Editing a nanobody against a calponin-homology domain

The target is a calponin-homology (CH) domain-containing protein from Euteleostomi: MLLDWCRAKTRGYEHVDIQNFSSSWSDGMAFCALVHHFFPEAFDYSQLSPQDRRRNFEVAFSAAETHAECPQLLDVEDMVRMKEPDWKCVYTYIQEFYRCLVQKGLVKTKKS

The starting binder is a 112-residue nanobody: EVQLVESGGGLVQAGGSLRLSCVASGITLGHSFMAWYRQPPGNERDWVATILGRATAYADSVKGRFTVSRDNAKNTLYLQMNSLEPEDTATYYCWDHRNRIWGQGTLVTVSS

The site combines target helices, including Asp78 and the stretch from Trp87 to Arg99, with loop residues such as Pro71, Leu73 and Met82. The nanobody meets it with all three CDR loops and the framework residues Tyr37 and Trp47. Numbering is sequential along each chain and follows no antibody scheme.

Every structure and binding outcome here is computed, and none is measured. Each variant edits the best binder so far, the incumbent, and is compared with it. The contact partners named for a binder residue always belong to the target.

1. Are His97→Arg and Arg100→Gly together likely to hurt the interaction? In CDR3, His97 packs against the target's Met82, which Arg100 only grazes. Result: Yes, predicted binding weakens, and the starting design stays. Arg97 still meets Met82, Gly100 has no steady partner, and the binder's Thr50 trades packing for a hydrogen bond with Thr92. These small shifts don't explain the loss or single out either edit.

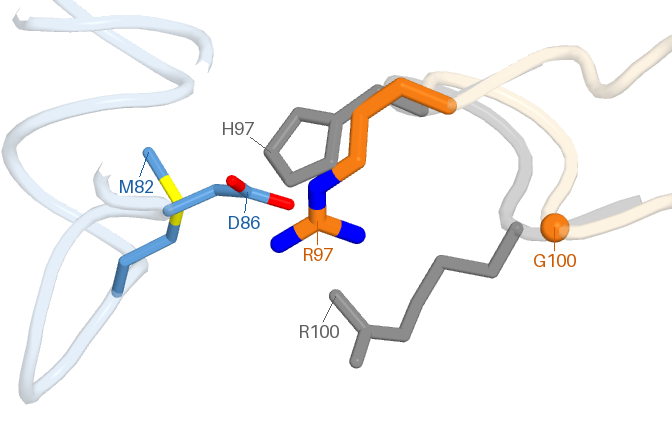
His97→Arg and Arg100→Gly near Met82 and Asp86, with old side chains gray, new ones orange and target residues blue. Throughout, dashed lines are the polar contacts of just the one model drawn; the description keeps to bonds found in a majority of the models.

2. Does Ala55→Gln reduce predicted affinity? This small CDR2 residue rests against the target's Glu96. Result: Yes, predicted affinity falls sharply. The variant has no reliable placement on the target, so its contacts can't be read. A longer side chain may be hard to fit here.

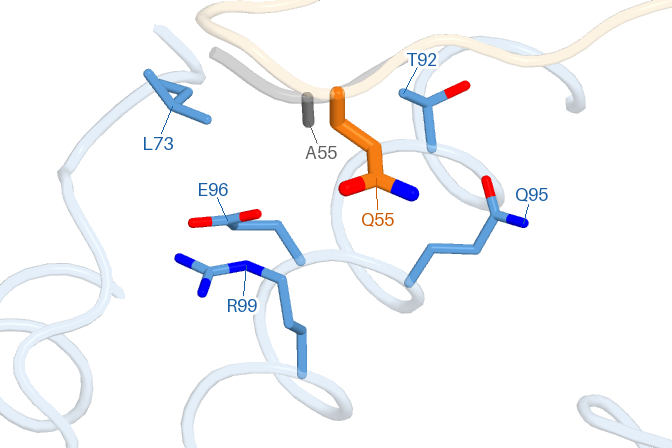
Ala55→Gln with the target's Thr92, Gln95 and Glu96.

3. Which is predicted to bind more strongly, Arg54→Gly or the incumbent? Arg54, in CDR2, packs against the target's Pro71 and Glu96 and forms a salt bridge with the latter, but lies near the like-charged Arg99. Result: The incumbent is predicted to be stronger. Gly54 merely brushes Leu73. The lost packing and salt bridge probably outweigh any relief from repulsion.

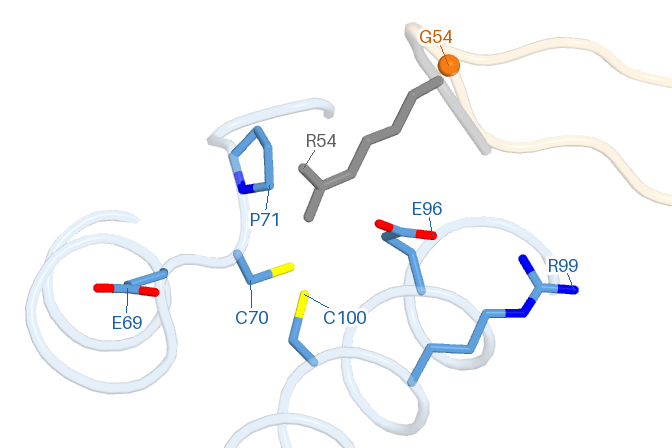
Arg54→Gly with the target's Pro71, Glu96 and Arg99.

4. What should we expect from Arg54→Tyr with Ala57→Leu? Arg54 meets the target's Pro71 and Glu96, while Ala57, also in CDR2, lies against Tyr91 and Thr92. Result: Predicted binding improves, and both edits enter the new incumbent. Tyr54 packs against Pro71, Leu73 and Glu96 and hydrogen-bonds to Glu96, while Leu57 keeps only Tyr91. The binder's Thr50 and Ala55 lose some packing. A neutral ring with a hydroxyl plausibly suits this partly greasy, partly charged patch without repelling the target's Arg99, though the edits share the credit.

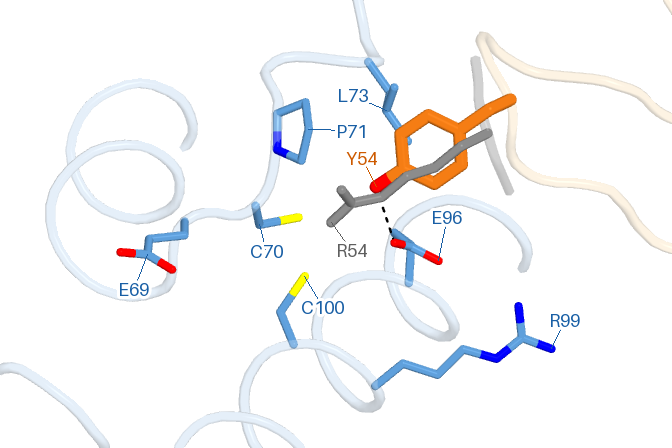
Arg54→Tyr with the target's Pro71, Leu73, Glu96 and Arg99.

5. How does Tyr54→Gly with Arg98→Lys rate? Tyr54 spans the target's Pro71, Leu73 and Glu96. Arg98, in CDR3, packs against Asp78 and forms a salt bridge with it, close to the like-charged Arg81. Result: It is predicted to be very harmful, so the incumbent stays. Gly54 has no lasting contact, and Lys98 pairs with Asp75 instead of Asp78. Either change could account for the drop.

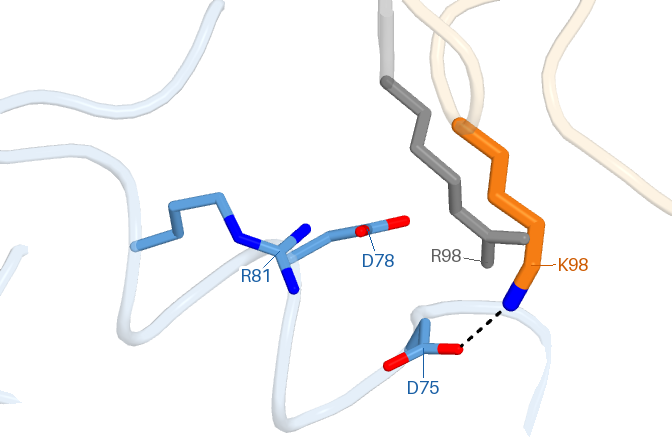
Arg98→Lys with the target's Asp75, Asp78 and Arg81.

6. Is Leu52→Pro likely to hurt the interaction? Leu52, in CDR2, nestles among the target's Leu73, Leu74, Thr92 and Tyr93. Result: Yes, it is predicted to hurt badly, and no dependable binding arrangement emerges. Proline probably cannot fill this largely hydrophobic spot as leucine does, and it may distort the loop's backbone.

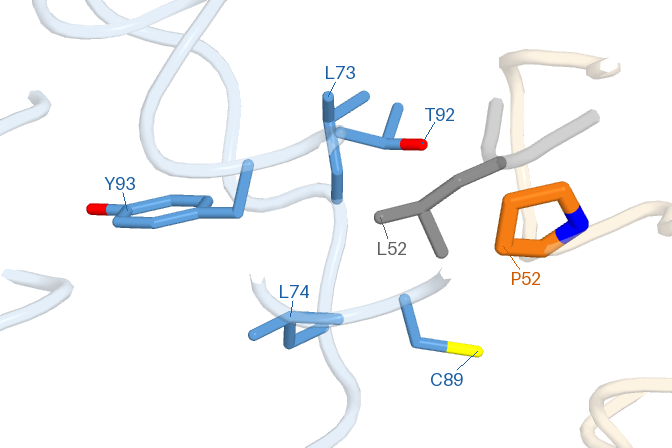
Leu52→Pro with the target's Leu73, Leu74, Thr92 and Tyr93.

7. Does Tyr54→Asn reduce predicted affinity? The tyrosine supplies packing against the target's Pro71, Leu73 and Glu96, plus a hydrogen bond. Result: Yes, computed affinity drops steeply. Asn54 finds no steady partner, and the binder's Tyr37 loses its hydrogen bond to Lys88, although Leu57 picks up Trp87. Asparagine can form hydrogen bonds but is probably too short to bridge this patch.

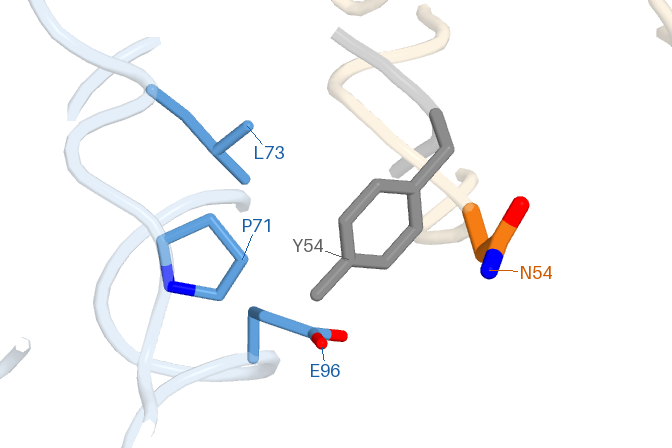
Tyr54→Asn with the target's Pro71, Leu73 and Glu96.

8. Which is expected to bind more strongly, Thr50→Ser with Tyr54→Gly, or the incumbent? Thr50, in CDR2, only skims the target's Lys88 and Thr92, while Tyr54 covers Pro71, Leu73 and Glu96. Result: The incumbent, by a wide predicted margin. Ser50 still skims Thr92, but Gly54 holds on to nothing. The binder's Phe33 also loses its packing with Asp86, and Arg98 with Asp78. The missing ring is the likelier cause, though serine is not tested alone.

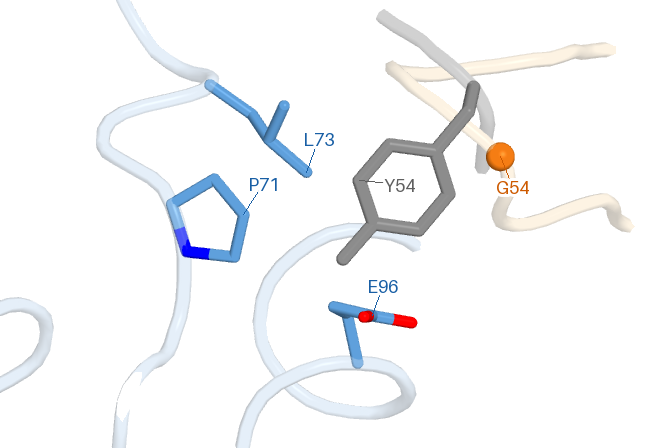
Tyr54→Gly with the target's Pro71, Leu73 and Glu96.

9. What should we expect from Tyr54→His? This puts a smaller ring in place of the one touching the target's Pro71, Leu73 and Glu96. Result: Predicted binding is severely impaired. His54 leaves those partners for Arg99. The binder's His31 gains Leu73 and Leu57 gains Trp87, but Tyr37 loses its bond to Lys88. A ring alone seems insufficient without tyrosine's reach and hydroxyl.

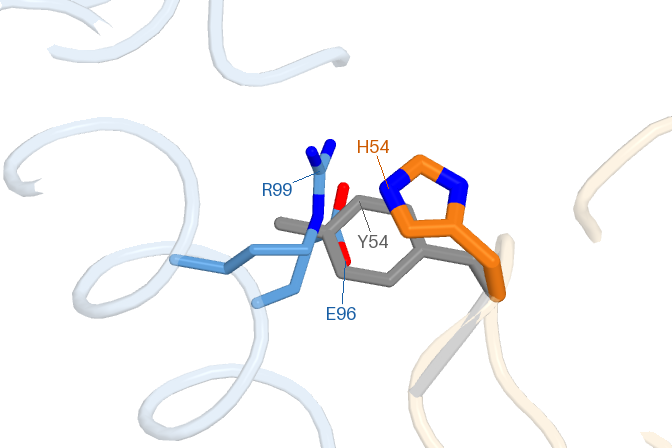
Tyr54→His with the target's Glu96 and Arg99, the old binder laid onto the new pose.

10. How does Tyr54→Gly with Arg100→Gly rate? Tyr54 sits against the target's Pro71, Leu73 and Glu96, whereas Arg100 has no regular partner. Result: Very harmful, by prediction. Neither glycine makes a steady contact, and the binder's Tyr37 again lets go of its bond to Lys88. Since Arg100 had little contact to lose, suspicion falls mainly on position 54.

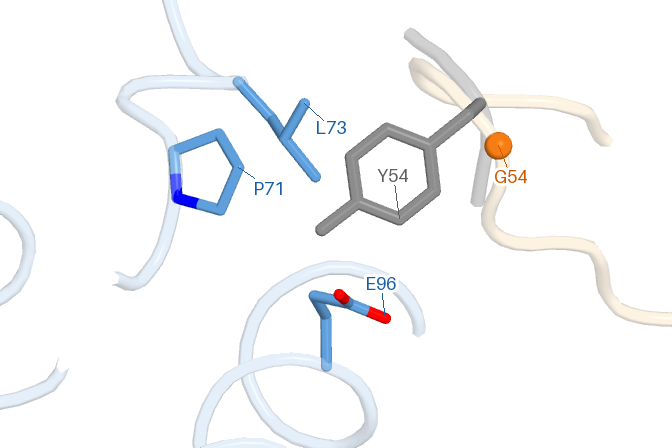
Tyr54→Gly beside the target's Pro71, Leu73 and Glu96.

11. Is Tyr54→Leu likely to hurt the interaction? A purely hydrophobic side chain replaces one that packs with the target's Pro71 and Leu73 and hydrogen-bonds to Glu96. Result: Yes, the predicted damage is large. Leu54 does no more than graze Arg99. Greasiness is apparently not enough, as leucine lacks both the flat ring and the polar tip.

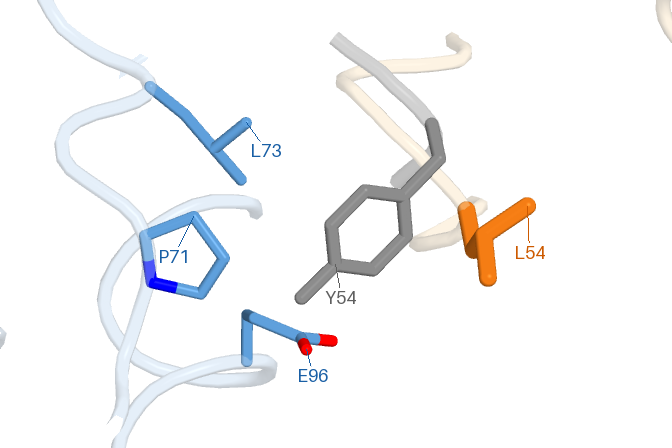
Tyr54→Leu with the target's Pro71, Leu73 and Glu96.

12. Does Tyr54→Gln reduce predicted affinity? A flexible amide replaces the ring lying against the target's Pro71, Leu73 and Glu96. Result: Yes, expected affinity is far lower. Gln54 settles on no partner, and the binder's Leu57 and Tyr37 shift as they do with asparagine. The extra length doesn't help, which suggests that the ring's packing matters alongside its hydrogen bond.

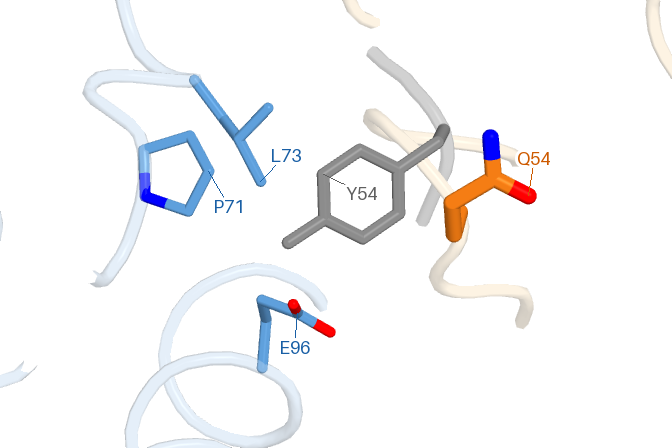
Tyr54→Gln with the target's Pro71, Leu73 and Glu96.

13. Which is predicted to bind more strongly, Tyr54→Asp or the incumbent? Tyrosine packs with the target's Pro71 and Leu73 and hydrogen-bonds to the acidic Glu96. Result: The incumbent is modelled as far stronger. Asp54 makes no stable contact, though the binder's Leu57 gains Trp87. Repulsion from Glu96 may contribute, but neutral asparagine also fares badly, so lost reach and packing may be explanation enough.

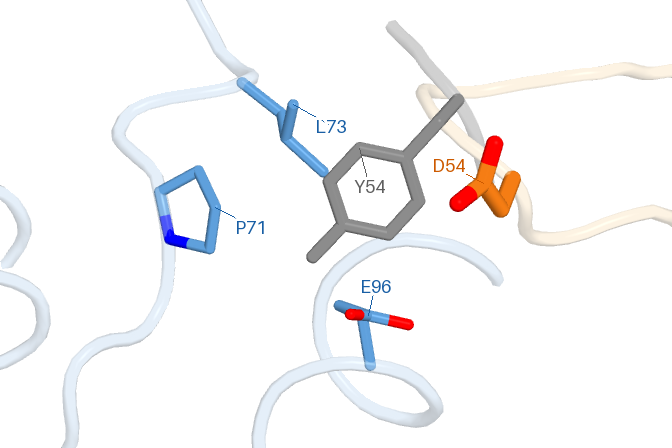
Tyr54→Asp with the target's Pro71, Leu73 and Glu96.

14. What should we expect from Ala55→Arg with Leu57→Ile? Ala55 now lightly touches the target's Leu73, Thr92 and Glu96, and Leu57 packs against Tyr91. Result: Predicted binding is much worse. Arg55 forms a salt bridge with Glu96 but presses against the like-charged Arg99. Ile57 meets Lys88 and Tyr91, while the binder's Leu52 loses Tyr93. As with glutamine, bulk at position 55 may unsettle CDR2, though isoleucine could share the blame.

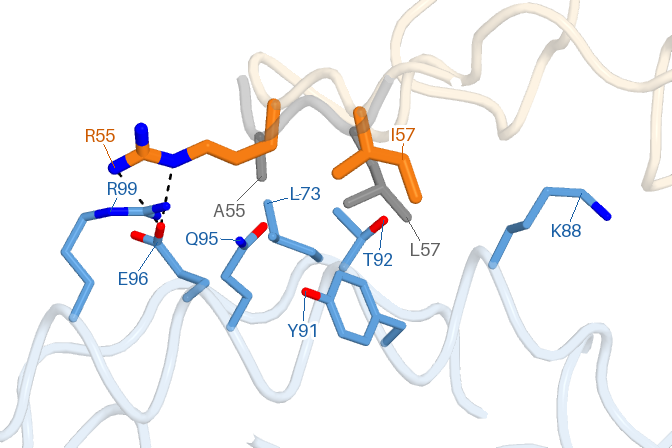
Ala55→Arg and Leu57→Ile with the target's Lys88, Tyr91, Glu96 and Arg99.

15. How does His97→Met rate? In the incumbent, this CDR3 histidine lies against the target's Met82 and Asp86. Result: Beneficial, by prediction, and the variant becomes the incumbent. Met97 packs against Asp78, Met82 and Cys89, although the binder's Phe33 loses Asp86. A flexible, nonpolar chain probably fits between the target's methionine and cysteine better than a polar ring.

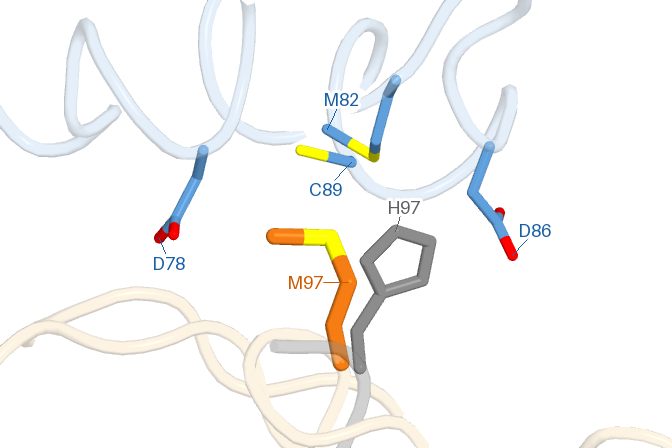
His97→Met with the target's Asp78, Met82, Asp86 and Cys89.

16. Is Phe33→Tyr likely to hurt the interaction? Phe33, in CDR1, rests on the target's Lys88 and Cys89. Result: No, predicted binding stays about the same, and the incumbent keeps phenylalanine. Tyr33 has the same partners, while the binder's Met97 loses Asp78. The ring seems to do the work, with the hydroxyl adding no new bond.

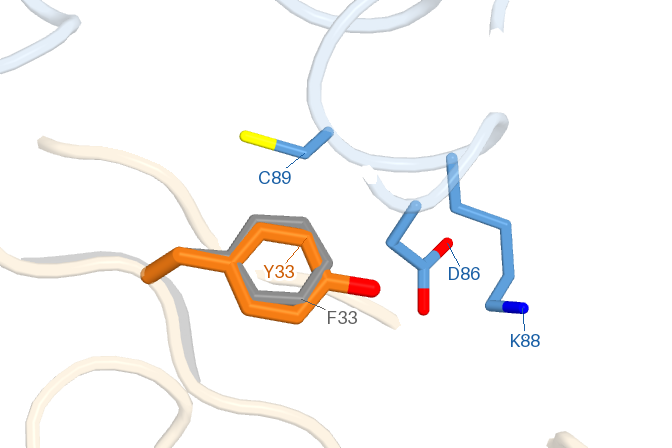
Phe33→Tyr with the target's Asp86, Lys88 and Cys89.

17. Does Leu52→Trp reduce predicted affinity? Leucine sits among the target's Leu73, Leu74, Thr92 and Tyr93. Result: Yes, predicted affinity plunges, and the binder has no trustworthy placement. Tryptophan is probably too large. Together with proline, it suggests that this spot needs leucine's shape as well as its hydrophobicity.

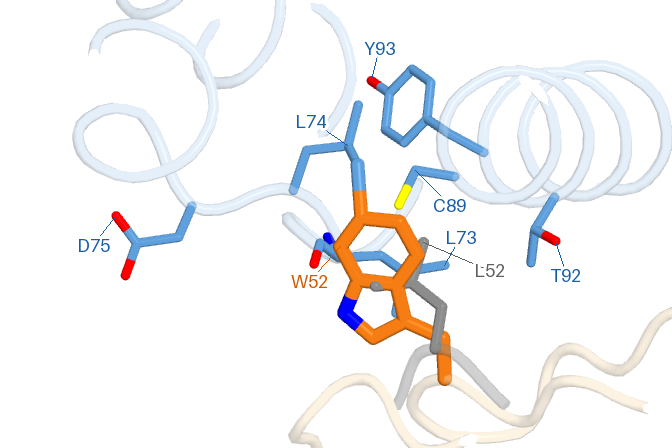
Leu52→Trp with the target's Leu73, Leu74, Thr92 and Tyr93.

18. Which is expected to bind more strongly, Arg98→Lys alone or the incumbent? Arg98 holds the target's Asp78 through packing and a salt bridge. Result: The incumbent is predicted to be much stronger. Lys98 again switches to Asp75. The binder's Arg100 gains Arg81, but Tyr54 loses Pro71, Leu73 and its hydrogen bond to Glu96. Charge alone seems insufficient, and arginine's broad, flat tip may steady the whole interface through Asp78.

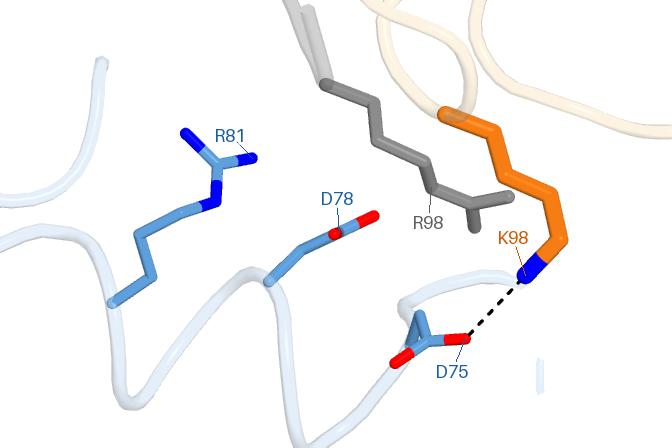
Arg98→Lys beside the target's Asp75, Asp78 and Arg81.

The best design carries Arg54→Tyr, Ala57→Leu and His97→Met, and is predicted to bind far better than the start, with a confidently modelled interface: EVQLVESGGGLVQAGGSLRLSCVASGITLGHSFMAWYRQPPGNERDWVATILGYATLYADSVKGRFTVSRDNAKNTLYLQMNSLEPEDTATYYCWDMRNRIWGQGTLVTVSS

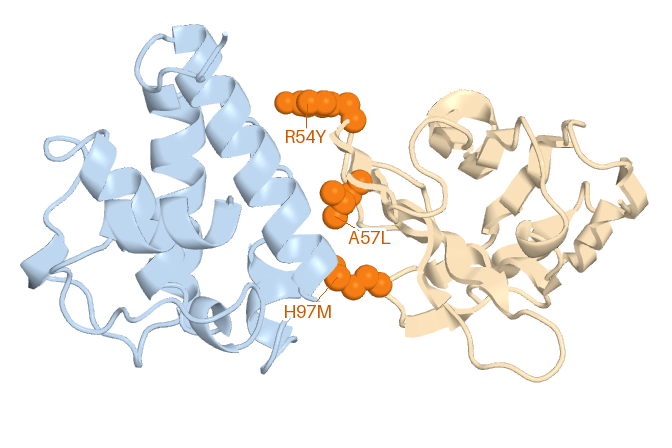
The final complex, with the target pale blue, the binder pale orange and side chains that differ from the start as orange spheres.

What does this target want? In CDR2, the predictions favor leucine at 52, among the target's Leu73, Leu74, Thr92 and Tyr93, and tyrosine at 54, covering Pro71 and Leu73 while bonding to Glu96. They lean toward a small residue at 55. Leu57 meets Tyr91, but its own contribution is not isolated.

In CDR3, they favor methionine at 97, against the target's Met82 and Cys89, and arginine at 98, paired with Asp78. In CDR1, position 33 accepts phenylalanine or tyrosine. The binder's Tyr37, Trp47 and Thr56 complete the interface with the target's Trp87, Lys88 and Gln95, though no variant tests them.

The predictions argue against proline or tryptophan at 52, smaller stand-ins for tyrosine at 54, long side chains at 55 and lysine at 98. At these positions, shape and reach appear to matter as much as charge or hydrophobicity.